Improving a minibinder against a Streptomyces STAS domain-containing protein

The target was a STAS domain-containing protein from Streptomyces.

Target sequence: MRVSGDLDMHHADEVRSALLGAIAGAPPATEVIIDLTYSSFCDSSGLNALLTARQWAMESGHPLRLGAPSHQMLRLMEITDTVGLFAIGPVPQDREPEV

Starting binder sequence: SKKLKEREKEDQKIMRDQLKSIIKSGNAEFAEFILELMAKHFEKQFKSGKMSKEAYQILKNQLYSAAEKLPKSSPIYKTIRKAYKRFFNFLSNN

None of these binders was made or tested; all structures and binding effects were computed predictions.

The first variant carried the binder mutation H41F, and its predicted binding was stronger than that of the template, meaning the best design so far (here, the starting sequence). In binder helix 2, H41 had hydrogen-bonded to target D81 and the backbone of target E78 while resting on target I79. Phenylalanine gave up those bonds and lay against target R75, E78 and I79, suggesting that broader packing was worth more here. Other contacts shifted too, with binder S21 gaining hydrogen bonds to target S44 and S45. This variant became the template.

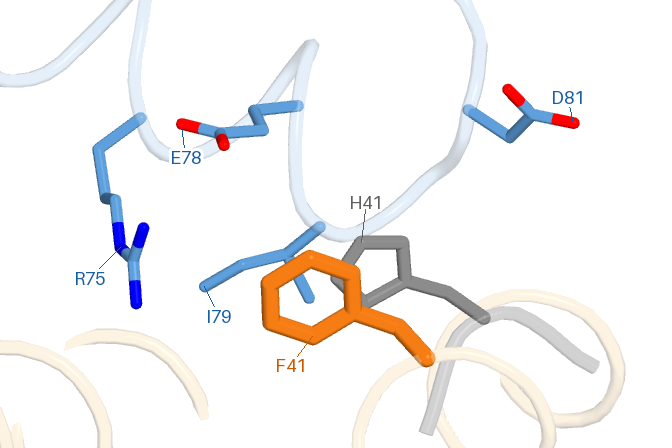
H41F with target R75, E78, I79 and D81, showing the old side chain in gray, the new one in orange and target residues in blue. These views use one predicted model apiece and draw its polar contacts as dashes; only those that persist from model to model count as bonds in the text.

The predicted outcome for F42I, compared with the template, was a large loss. Binder F42, in helix 2, had packed against target I79, but with isoleucine the binder could not be placed reliably on the target. A smaller, beta-branched side chain may have been a poor substitute for the ring.

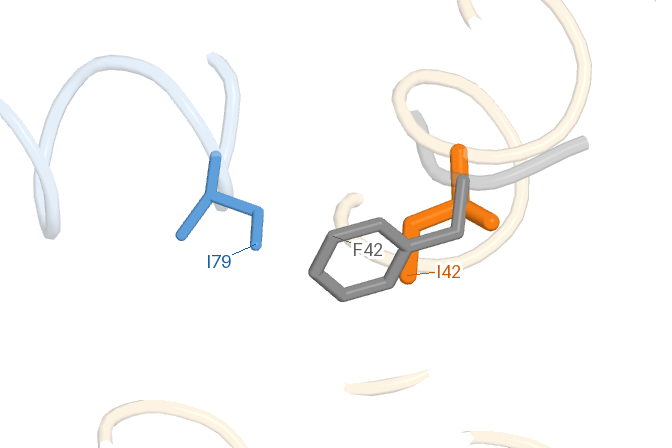
F42I with target I79.

The F42L variant was predicted to bind far more weakly than the template, again without a dependable bound structure. Leucine suits a helix better than isoleucine, so the shared result pointed to a need for phenylalanine's size or flat shape, whether against target I79 or within the binder itself.

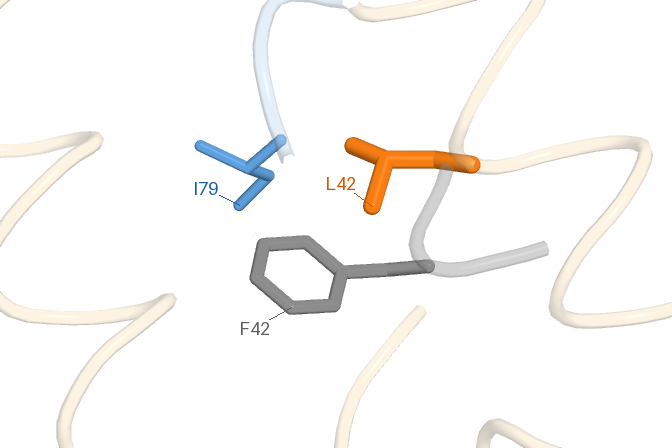
F42L with target I79.

Modelling placed E10W far below the template. In binder helix 1, E10 had hydrogen-bonded to target H71, whereas tryptophan leaned on target Q72. A bulky ring on this polar patch apparently did not make up for the glutamate's hydrogen bond and charge.

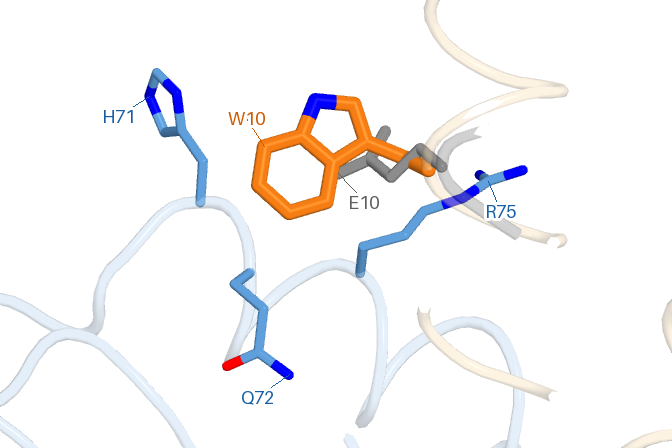
E10W with target H71, Q72 and R75.

Following S21V+F41Y, the complex showed severely impaired predicted binding. Binder S21, in helix 1, had hydrogen-bonded to target D43, S44 and S45, and binder F41 had covered target R75, E78 and I79. The variant gave no trustworthy arrangement to inspect. Valine removed a hydroxyl from one site and tyrosine added one at the other, and either change could have been responsible.

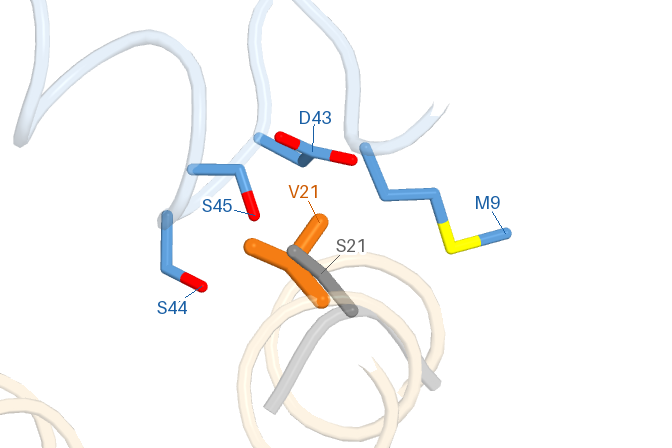
S21V, laid onto the earlier design's pose, with target M9, D43, S44 and S45.

In the computed complex, the L37K variant bound more favorably than the template. Leucine in binder helix 2 had touched target T80. Lysine kept that contact and added a salt bridge to target D81, while binder F33 came to rest on target T82. Lysine probably fitted because its hydrocarbon stem can pack while its charged tip reaches a nearby acid. L37K joined H41F in the template.

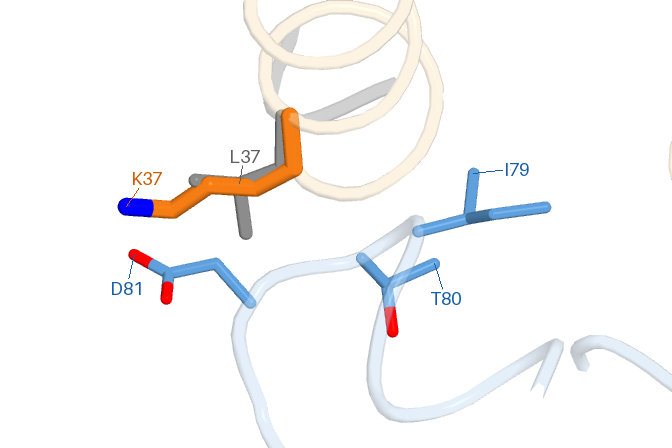
L37K with target I79, T80 and D81.

Against this template, F30I+I34L was much weaker in predicted binding. In binder helix 2, F30 had spread across target S44, L47, N48 and L51, but isoleucine only grazed target S44. Leucine at binder position 34 retained the contact with target T80 and also reached target S44. Losing the ring's broad footprint seemed the likelier cause, although the mutations were not separated.

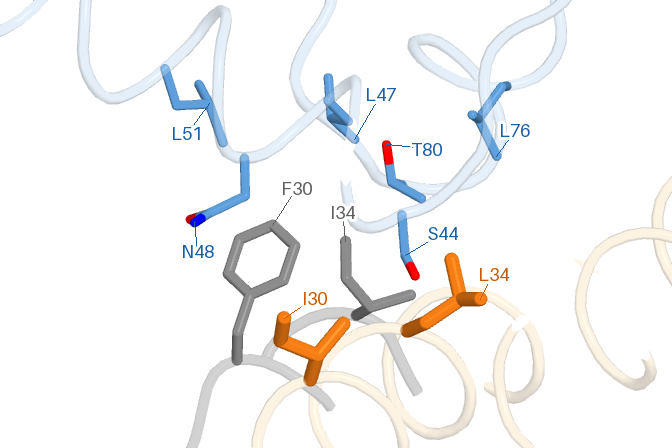
F30I+I34L with target S44, L47, N48, L51, L76 and T80.

For S21E+F41Y, the computed result was a large loss relative to the template. Glutamate at binder position 21 made no lasting target contact, abandoning serine's hydrogen bonds, and its charge may have been unwelcome near target D43. Binder Y41 still packed against target E78 and I79 but met target R75 through a hydrogen bond. The contacts cast more suspicion on S21E without clearing F41Y.

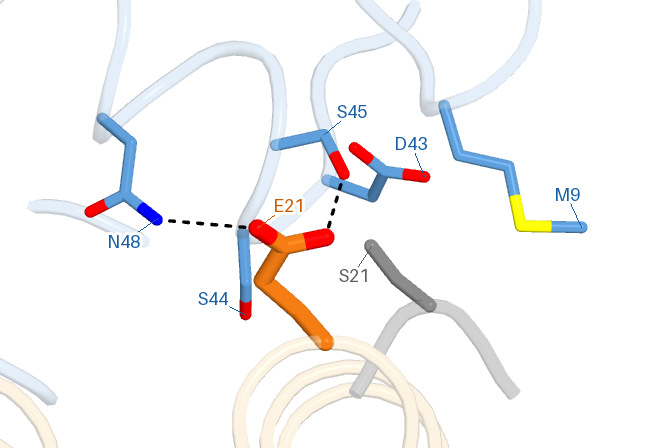
S21E with target M9, D43, S44, S45 and N48.

The S21H+F30I variant was expected to bind much less tightly than the template. No reliable binding position emerged, so its contacts could not explain the result. It enlarged the small serine beside target D43, S44 and S45 and removed the ring spanning target S44, L47, N48 and L51, plausibly disturbing adjoining parts of the interface.

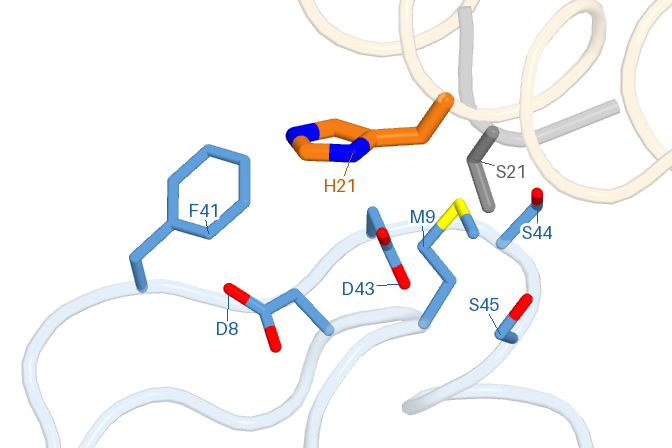
S21H with target D8, M9, F41, D43, S44 and S45.

The prediction for D11L put it far below the template. In binder helix 1, D11 had formed a salt bridge with target R75 and touched target I79; leucine hardly reached either. Binder R7 and F41 also lost their packing against target R75, and binder F42 lost target I79. Binder E10 picked up a salt bridge to target R75, but this apparently could not compensate.

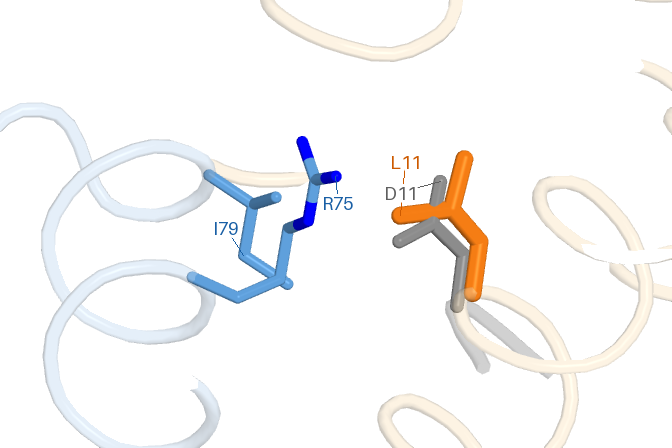
D11L with target R75 and I79.

After D11Y, the modelled complex showed impaired binding relative to the template. Tyrosine packed against target R75 and I79 but could not supply aspartate's salt bridge. Binder E10 again paired with target R75, while binder R7 and F41 stopped packing against it. Tyrosine's packing may explain why the loss was milder than with leucine, yet both variants suggested that this position needed its negative charge.

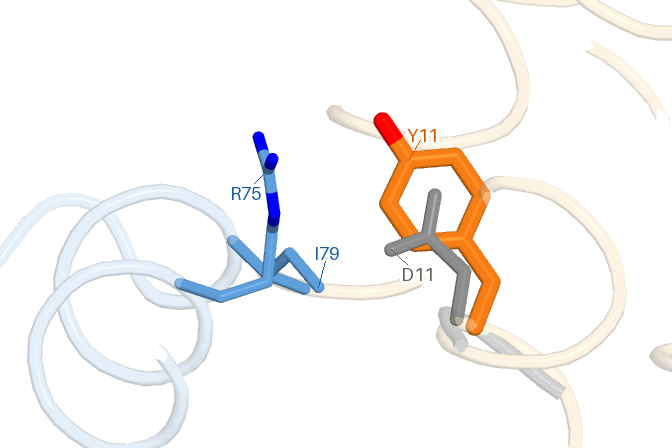
D11Y with target R75 and I79.

In the calculations, the R7Q variant bound about as favorably as the template. Binder R7, in helix 1, had held a positive charge close to target R75. Glutamine removed that pairing of like charges and kept the packing, so any repulsion was probably minor. The mutation was not carried forward.

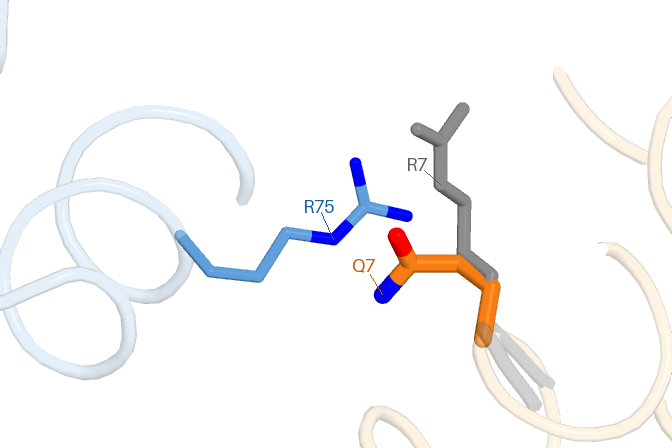
R7Q with target R75.

Compared with the template, Q18R was predicted to be far weaker. Binder Q18, in helix 1, had nestled against target D43 and L76 and hydrogen-bonded to the backbone of target S44. With arginine, the bound arrangement was uncertain. The nearby acid might look like a natural partner, but the site may have lacked room for a longer, charged side chain.

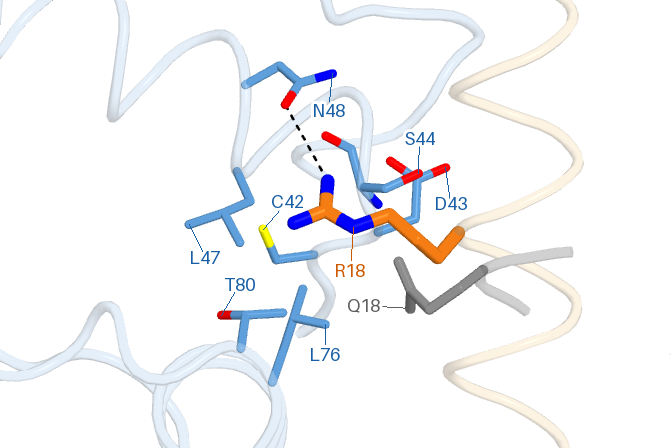
Q18R with target C42, D43, S44, L47, N48, L76 and T80.

The predicted outcome for K24Y+S25D was a gain over the template. In binder helix 1, K24 had contacted target M9, and tyrosine covered both target M9 and H10. Binder S25 had only brushed target S45, whereas aspartate hydrogen-bonded to it. Binder S21 also shifted, trading its bonds to target D43 and S45 for packing against target M9 and a bond to the backbone of target S44. The ring's wider surface and the carboxylate's hydrogen bond could each have helped, and both mutations entered the template together.

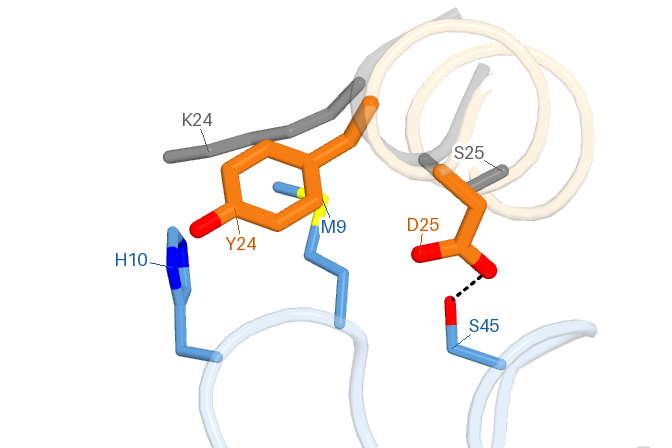
K24Y+S25D with target M9, H10 and S45.

The Q18A variant and the updated template were predicted to bind about equally. Alanine lost glutamine's packing against target D43 and L76, though its own backbone hydrogen-bonded to target S44. Binder I14 reached target L76 and binder D11 touched target I79, perhaps offsetting the loss. The template kept Q18.

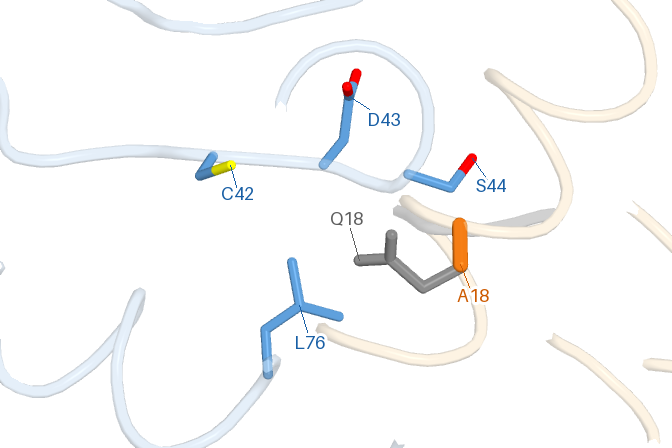
Q18A with target C42, D43, S44 and L76.

Modelling put Q18V roughly level with the template, and it was not adopted. Valine replaced glutamine's contacts with simple packing against target S44. Taken with alanine and arginine, this suggested that binder position 18 tolerated smaller side chains and did not depend on glutamine's hydrogen bond.

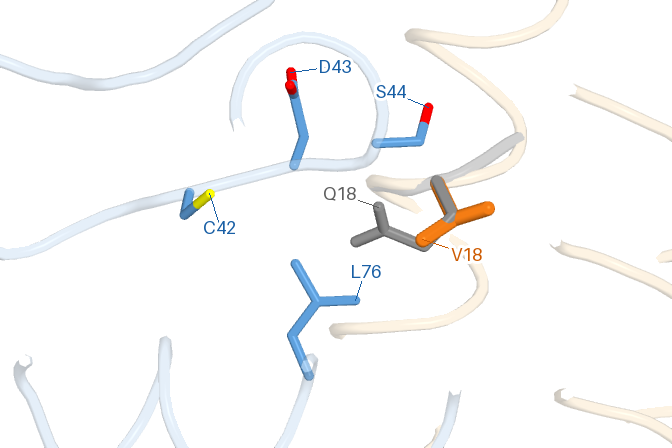
Q18V with target C42, D43, S44 and L76.

Following Y24V, predicted binding was poorer than the template's. Valine still touched target M9 but no longer reached target H10. Binder D25 lost its hydrogen bond to target S45, and binder S21 returned to its earlier contacts. This supported a role for tyrosine, possibly both in covering the target loop and in positioning its binder neighbours.

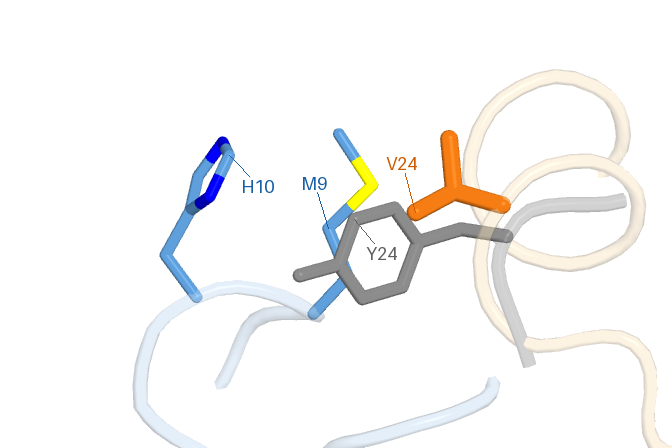
Y24V with target M9 and H10.

In the modelled complex, the L4Q+R7Q variant bound about as well as the template. Position 4 in binder helix 1 had no persistent target contact as either leucine or glutamine, and binder Q7 packed against target R75 as arginine had. Removing the like charge again seemed to matter little, and neither mutation was kept.

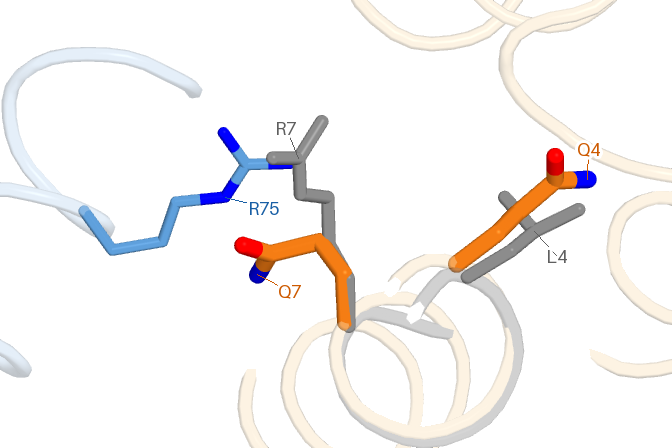
L4Q+R7Q with target R75.

The best design overall carried K24Y+S25D+L37K+H41F. It was predicted to bind far better than the starting binder, with a confidently modelled interface.

Final binder sequence: SKKLKEREKEDQKIMRDQLKSIIYDGNAEFAEFILEKMAKFFEKQFKSGKMSKEAYQILKNQLYSAAEKLPKSSPIYKTIRKAYKRFFNFLSNN

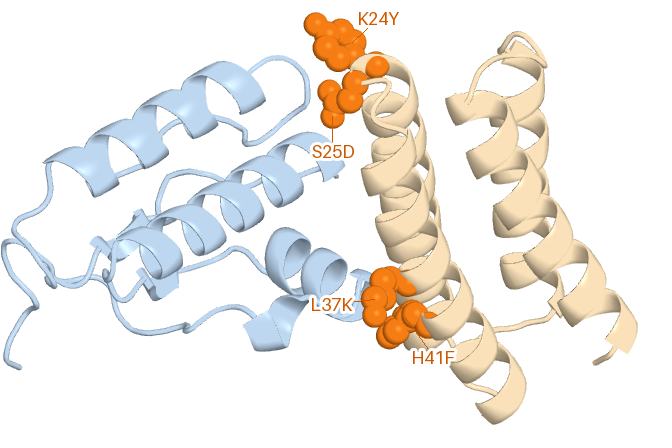
The whole final complex, with the target in pale blue, the binder in pale orange and the side chains that differ from the start as orange spheres.

The predictions favored a binder that surrounded target I79 with nonpolar side chains, supplied by binder I14, M38, F41 and F42. Phenylalanine was preferred to histidine at binder position 41 and to either aliphatic replacement at 42. Around this patch, they favored matched polar partners: binder D11 for target R75, binder E10 for target H71, and binder K37 for target D81. Toward the other end of the interface, they favored an aromatic binder Y24 over target M9 and H10, together with binder D25 bonding to target S45. A small hydrogen-bonding serine at binder position 21 and a broad ring at 30 also appeared worth keeping, although those positions changed only in paired mutations.

The changes to avoid, by these predictions, were removing the ring at binder position 42, replacing the acids at 10 or 11 with bulky uncharged residues, shrinking 24 to valine, and placing arginine at 18. Smaller residues at binder position 18 and glutamine at 4 and 7 were tolerated but brought no predicted gain.